The target was the Suhb-like protein from Nautiliaceae.

Target sequence: MNNLSTHFVDAALCSSLKIIRALYEELNLFEEKGIGFGGDRSLNIDLIAERILVEKLSEFGNILSEEAGFIDNGKDKTIIIDPIDGSYNVSNNIPYFGTSIYLEDTVSVVVNLSNGDYFIRDENGKKFDNLFRKPFHATFRHDVILFEKAYQNPDIVKKLNDNGLKFRAPGALSLSLSYGESSKAVIYKGEIREFDIAAAKFYNKDCFWHFEDDLIVMSPKYEYLEKVVNIIKG

Starting nanobody, numbered sequentially along the chain: QVQLQESGGGLVQAGGSLRLSCAASGSSLSNENVGWYRQAPGKQREFVAISNTQESGVAGSVKGRFTISRDNAKNTVYLQMNSLEPEDTAVYYCNVFVGARLYWGQGTQVTVSA

Predicted complex (target, then binder):
């Protein structure tokens, strides 16, 4: 039965549309409201997004949220959410931010709230689509690395540059890991939190992943993963 | 809690074969990337092989000699090592990343004598 997955996806996408609407309708979106469970500052939009997700998703599981921590709904499964991935981007008018939603071992939904792209995996496989339009489909070149926290890792930046590898640091890790299926690779080095990676890791579980200490490297092609890892560690 | 147990290491002459096992408890490997790494004395840990749910890859230094496979019913990943060379002498580790935490086995020693 895929009805649970279908209902969960519908709820997640409906929530994402409500979050997008809030971006256009609410005042004081970027007012600071304290420090969230995950250790980052909370903006009002983060809390608005969390409330929307909790209201729609609580029927499907307990919730582990980057903002509120664990919310016990008396369920067997846990939903891991990052209500706004890329809060720094949205509060500075940079159009690369999303929501990350993962029903444990079952369904992932990552939505790019800035453009409507979404990434879903369930028992039927993975799907890339768009809330508002036909998604951009093409034979992508896989020429560019998405390197999150690049500016905090100048030694890795130098190694990539010395080897002629182009990268971008767009500022939303779950989005970058999701778009990684069409990139050369994704690199992240820093504190690893479940909220940041769980949904994208499930979505791209068929990609190649290297985990070592605080380093993540992922690529859709083994050859790319091996090359990038060797460059980082060499 | 996830635990990994490597086994199958030992002493073998150059040209021989060994099969390493990485058995997991506390979580299923069926949807996970599982990696094999090795560390020789005085050297950095190096990548050896990786298996995701559909494909696998091995490091260039062992290509054609090592093969990774998995048996999901036994929740185990294998590293078949053929045509072993003294340079393959190391402690071999497997790892898996689950719940935002990286889990390593304790390692199994492989020693290849000339």
């Amino acid at each position: 039965m895929n009805n649970l997955s279908t209902h969960f996806v519908d709820a997640a996408l409906c929530s994402s549309l409500k979050i997008i609407r809030a971006l256009y309708e609410e005042l004081n979106l970027f007012e600071e409201k304290g420090i969230g469970f995950g250790g980052d500052r909370s903006l009002n939009i983060d809390l608005i997004a969390e409330r929307i997700l909790v209201e729609k998703l609580s029927e499907f599981g307990n919730i582990l949220s980057e903002e509120a921590g664990f919310i016990d709904n008396g369920k067997d499964k846990t939903i891991i959410i990052d209500p706004i991935d890329g809060s720094y981007n949205v509060s500075n008018n940079i159009p690369y931010f999303g929501t990350s939603i993962y029903l444990e071992d079952t369904v992932s939904v990552v939505v790019n709230l800035s453009n409507g792209d979404y990434f879903i995996r369930d028992e039927n496989g993975k799907k890339f689509d768009n809330l508002f339009r036909k998604p951009f489909h093409a034979t992508f070149r896989h020429d560019v690395i998405l390197f999150e926290k690049a500016y905090q890792n100048p030694d890795i930046v130098k190694k990539l540059n010395d080897n002629g590898l182009k990268f971008r640091a767009p500022g939303a890790l779950s989005l970058s890991l999701s778009y990684g299926e069409s990139s050369k690779a994704v690199i992240y080095k820093g504190e690893i939190r479940e909220f940041d990676i769980a949904a994208a890791k499930f979505y791209n579980k068929d990609c190649f992943w290297h985990f070592e200490d605080d380093l993540i490297v992922m690529s859709p092609k083994y050859e790319y993963l091996e090359k990038v890892v060797n460059i980082i560690k060499g | 809690q996830v635990q990994l147990q490597e086994s199958g290491g030992g002493l073998v002459q150059a040209g021989g074969s060994l099969r390493l096992s990485c058995a997991a408890s506390g979580s299923s490997l069926s949807n996970e990337n599982v990696g094999w790494y090795r560390q020789a004395p005085g050297k950095q840990r190096e990548f050896v092989a990786i298996s995701n749910t559909q494909e696998s890859g091995v490091a260039g230094s062992v290509k054609g000699r090592f093969t990774i496979s998995r048996d999901n019913a036994k929740n185990t990943v294998y590293l078949q090592m053929n045509s072993l060379e003294p340079e393959d002498t190391a402690v071999y580790y497997c790892n898996v990343f689950v719940g935002a935490r990286l889990y390593w086995g304790q390692g199994t020693q492989v020693t290849v004598s000339a």

All structures and binding outcomes described here were predicted by computation, and none was measured.

## Trial 1: N33→I

Replacing the binder's N33, in CDR1, with isoleucine made predicted binding weaker, so the starting sequence remained the working design. The asparagine had hydrogen-bonded to the backbone of target K205, C207 and W209 while resting against W209. Isoleucine kept the packing, but its hydrocarbon side chain could not supply those bonds. Elsewhere, binder N31 and I50 lost their packing against target K205 and F208, respectively, and binder E32 came near the like-charged target D105.

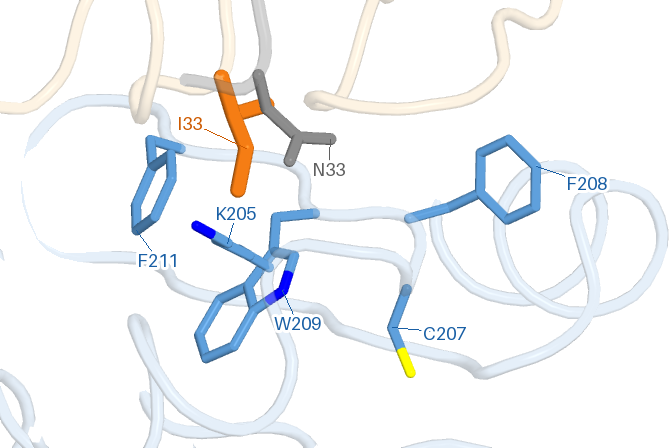
N33→I beside target K205, C207 and W209, with the old side chain gray, the new one orange and target residues blue. These views use one predicted model apiece and draw its polar contacts as dashes; some don't hold up in repeat predictions, and the text doesn't count them.

## Trial 2: N52→L, Q54→N, V58→I

The CDR2 replacements N52→L, Q54→N and V58→I together underperformed badly in silico and were dropped. Binder N52 had hydrogen-bonded to the backbone of target D206 and C207, Q54 to target D206, and the V58 backbone to target Y222. The variant could not be placed reliably on the target. Losing the N52 amide was a plausible cause, though no replacement was tested alone.

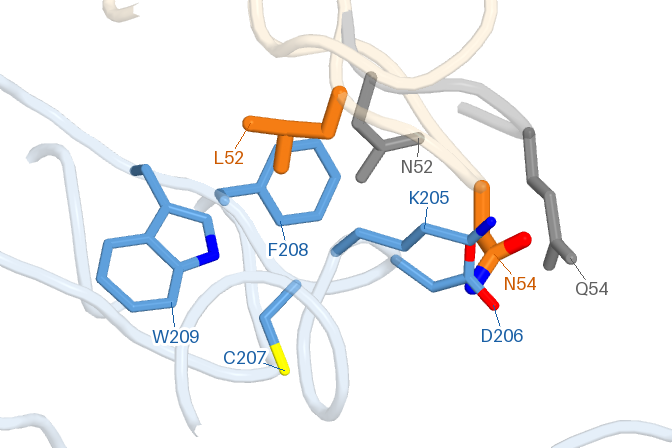
N52→L and Q54→N laid onto the earlier design's pose, near target D206 and C207.

## Trial 3: T53→P

With T53→P in CDR2, predicted binding was stronger, and the proline entered the working design. Threonine had formed a hydrogen bond to target D206, whereas proline only grazed target K205 and D206, so the contacts did not explain the gain. Proline restricts backbone motion and may have steadied the loop in a shape that suited the site.

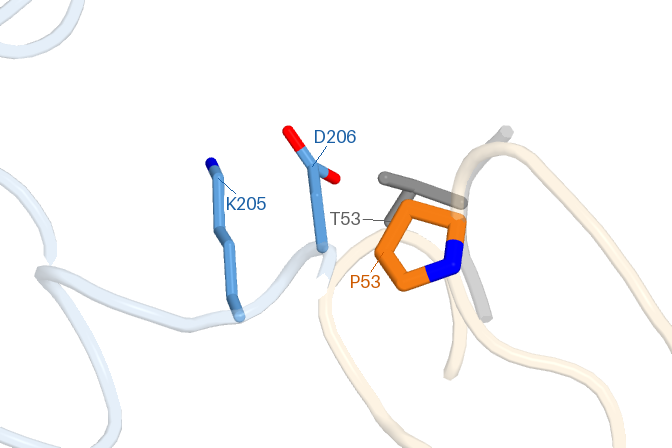
T53→P next to target K205 and D206.

## Trial 4: N33→H, G99→A, L102→P

Combining N33→H in CDR1 with G99→A and L102→P in CDR3 gave much weaker predicted binding, and none was kept. No dependable bound arrangement emerged. Histidine may have fitted poorly where N33 bonded to the target backbone, and proline may have disrupted the packing of binder L102 against target F211 and E212. Binder G99 had only brushed target E194. The separate effects remained unknown.

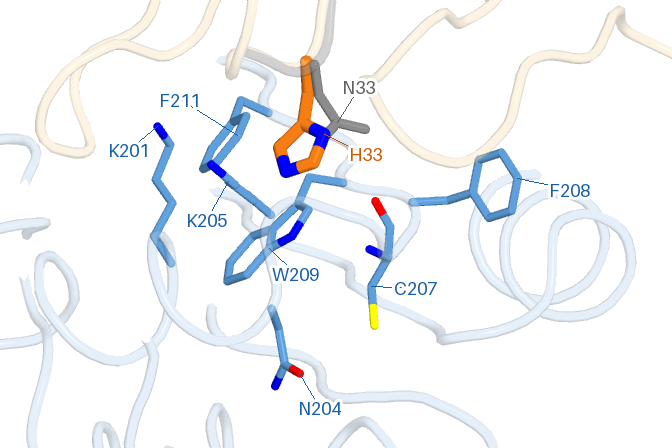
N33→H superimposed on the earlier design's pose, among target K201, K205, C207 and W209.

## Trial 5: N95→L

On its own, N95→L in CDR3 underperformed the working design by a wide margin in silico and was rejected. The asparagine had hydrogen-bonded to the backbone of target F211, and with leucine the binder's placement became uncertain. Leucine is similar in size but lacks a polar group, which suggested that this bond mattered.

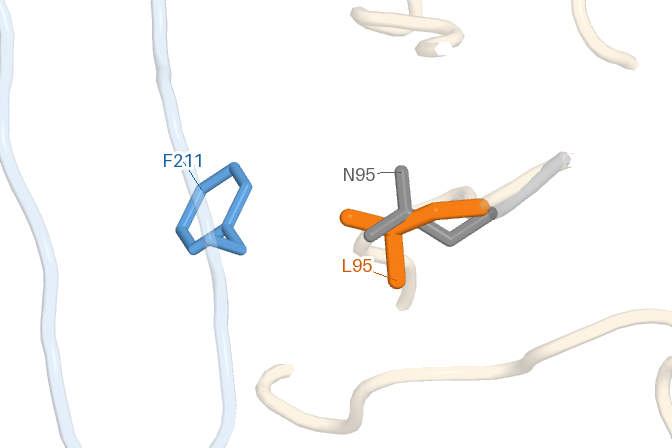
N95→L overlaid on the earlier design's pose, beside target F211.

## Trial 6: N33→A

Predicted binding became far weaker with N33→A in CDR1, so asparagine stayed. The prediction yielded no trustworthy complex. A methyl group cannot reproduce the amide's bonds to the backbone of target K205, C207 and W209, and because alanine is small, missing interactions were a likelier explanation than crowding.

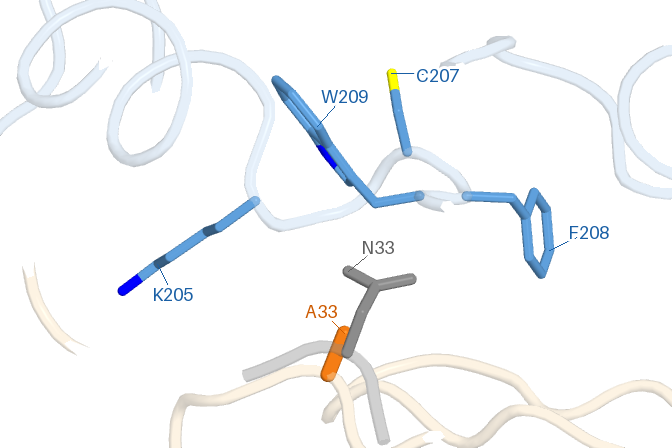
N33→A facing target K205, C207, F208 and W209.

## Trial 7: N33→G

The replacement N33→G also underperformed severely in silico and was discarded. Glycine left no side chain to bond to the target backbone or lie against target W209, and the binding geometry was unresolved. Added loop flexibility may have contributed, but the feature shared with isoleucine and alanine was the absent amide.

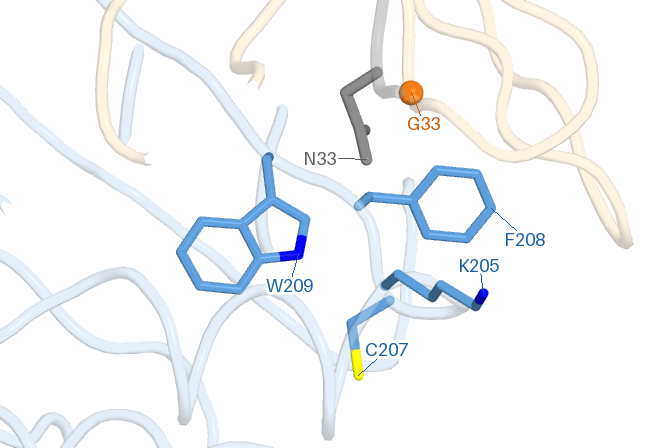
N33→G with target K205, C207, F208 and W209.

## Trial 8: N33→V, P53→D, V58→L

A variant carrying N33→V in CDR1 with P53→D and V58→L in CDR2 had much weaker predicted binding, leaving the working design unchanged. Its position on the target was too uncertain to assign contacts. Valine removed the N33 amide, aspartate may have been repelled by target D206, and leucine altered a residue whose backbone had bonded to target Y222. Earlier trials made the loss of N33 a likely contributor, but this one did not isolate it.

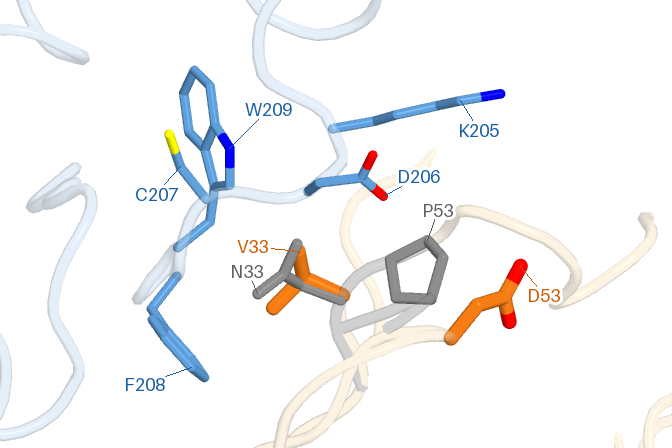
N33→V and P53→D laid onto the earlier design's pose, near target K205, D206 and W209.

## Trial 9: F97→L

In CDR3, F97→L made predicted binding far stronger and joined P53 in the working design. Phenylalanine had lain against target I192, I197, K201 and F211. Leucine retained the packing with K201 and F211, along with the hydrogen bond from its own backbone to K201.

Meanwhile, binder Y37 gained a hydrogen bond to the backbone of target F211, and binder A100 gained packing against target I192. The smaller hydrophobic side chain may have let neighboring parts of the binder settle closer, more than repaying the contacts it gave up.

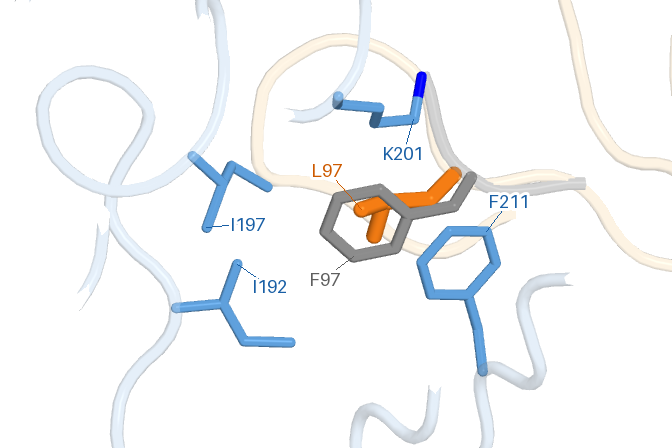
F97→L among target I192, I197, K201 and F211.

## Trial 10: N95→T

The CDR3 replacement N95→T underperformed heavily in silico and was not adopted. Where asparagine had bonded to the backbone of target F211, threonine made no persistent contact with the target. Its hydroxyl can form hydrogen bonds but sits on a shorter, branched side chain. Taken with the leucine result, this suggested that the position needed both polarity and reach.

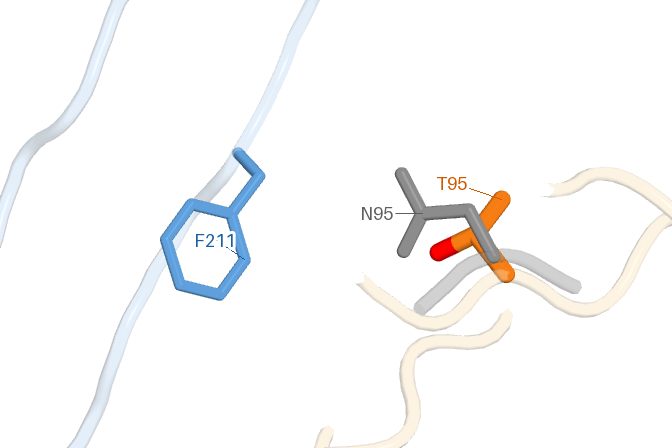
N95→T beside target F211.

## Trial 11: N31→P, P53→S, G57→I

Predicted binding was much weaker when N31→P in CDR1 accompanied P53→S and G57→I in CDR2, and the set was dropped. In the working design, binder N31 hydrogen-bonded to target K205, P53 now rested against that lysine, and G57 lightly touched target F208 and Y222. The variant had no reliable placement. A lost bond, altered loop shapes or crowding by isoleucine could each have been responsible.

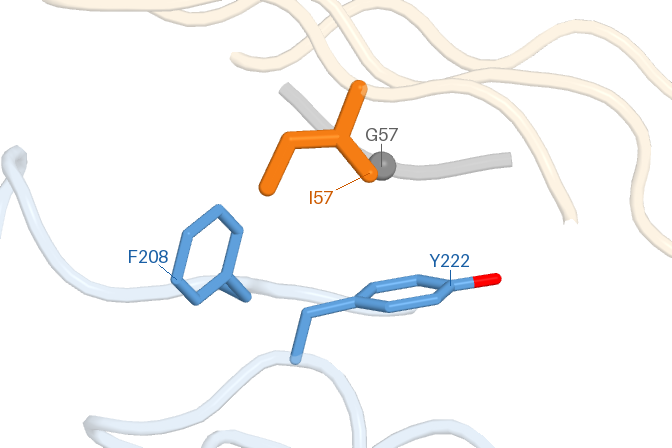
G57→I near target F208 and Y222.

## Trial 12: G57→S

After G57→S in CDR2, predicted binding was essentially unchanged, and the working design kept glycine. Serine packed against target Y222, which glycine had scarcely reached, but binder N33 lost its hydrogen bond to the backbone of target C207. The gain and the loss may have offset each other.

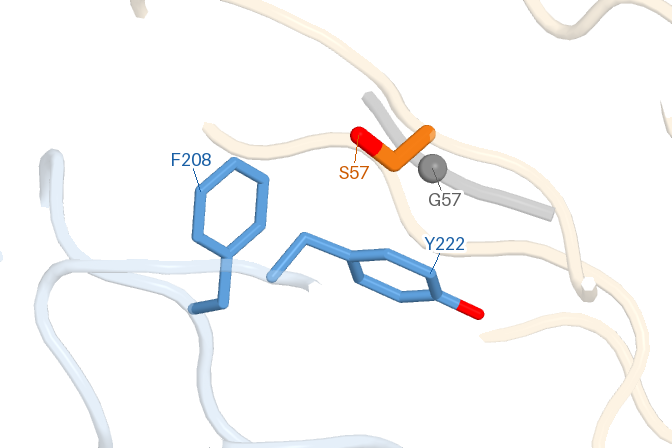
G57→S alongside target F208 and Y222.

## Trial 13: N31→Q, Q54→T, E55→D

Together, N31→Q in CDR1 and Q54→T and E55→D in CDR2 outperformed the working design in silico, and all were carried forward. Binder Q31 preserved the hydrogen bond and packing with target K205, and D55 lay against target F208 as glutamate had. Binder Q54 by this stage only packed against target D206, whereas T54 also hydrogen-bonded to it. That bond may have helped, but the improvement could be credited only to the set.

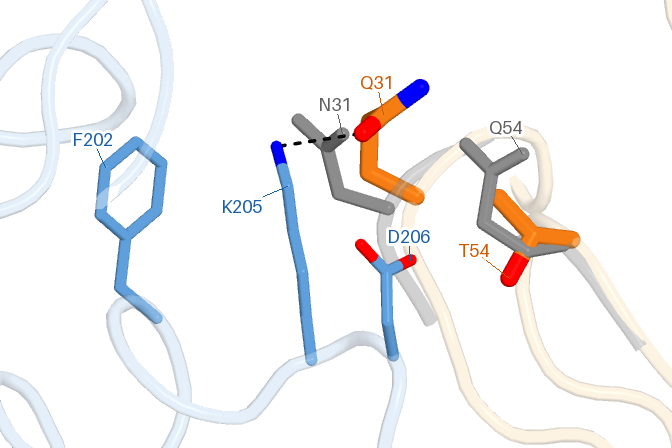
N31→Q and Q54→T with target F202, K205 and D206.

## Trial 14: T54→S

The CDR2 replacement T54→S performed about as well as the working design in silico, so threonine was retained. Serine kept the hydrogen bond to target D206 but lost the packing against it, suggesting that threonine's methyl group added little.

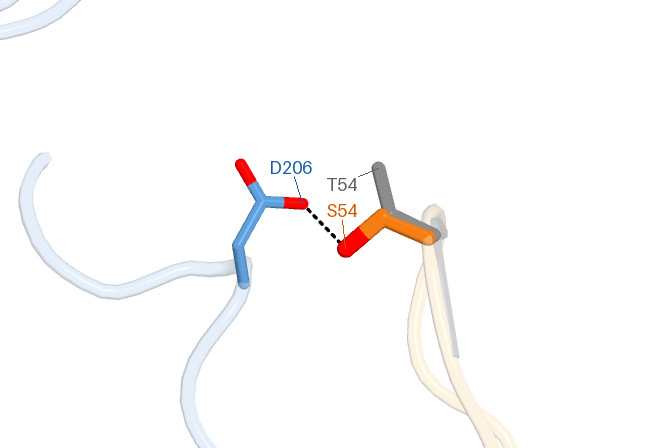
T54→S next to target D206.

## The resulting design

The best design overall carried N31→Q, T53→P, Q54→T, E55→D and F97→L. Its predicted binding was far stronger than the starting nanobody's, and its interface was modelled with confidence.

Final sequence: QVQLQESGGGLVQAGGSLRLSCAASGSSLSQENVGWYRQAPGKQREFVAISNPTDSGVAGSVKGRFTISRDNAKNTVYLQMNSLEPEDTAVYYCNVLVGARLYWGQGTQVTVSA

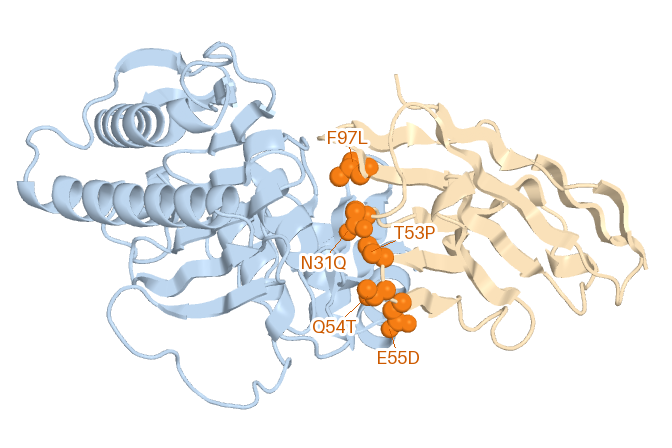
The whole final complex, with the target pale blue, the binder pale orange and side chains that differ from the start as orange spheres.

## What the predictions favored

The predictions favored asparagine at binder positions 33 and 95, where its amide bonded to the target backbone at K205, C207 and W209, and at F211, respectively. Every variant that replaced either asparagine underperformed. At binder position 97, beside target K201 and F211, leucine was strongly preferred to the bulkier phenylalanine.

In CDR2, proline was favored at 53, and threonine or serine at 54 served similarly in bonding to target D206. Binder Q31 and D55 were supported only in combination with T54, while the case for keeping N52 rested on its contacts and a combined trial. Binder framework residues Y37, R45 and F47 also contacted target H210, E212 and Y222, respectively, but were never varied.

The clearest things to avoid, on these predictions, were hydrophobic or very small residues at binder position 33, and nonpolar or shorter side chains at 95.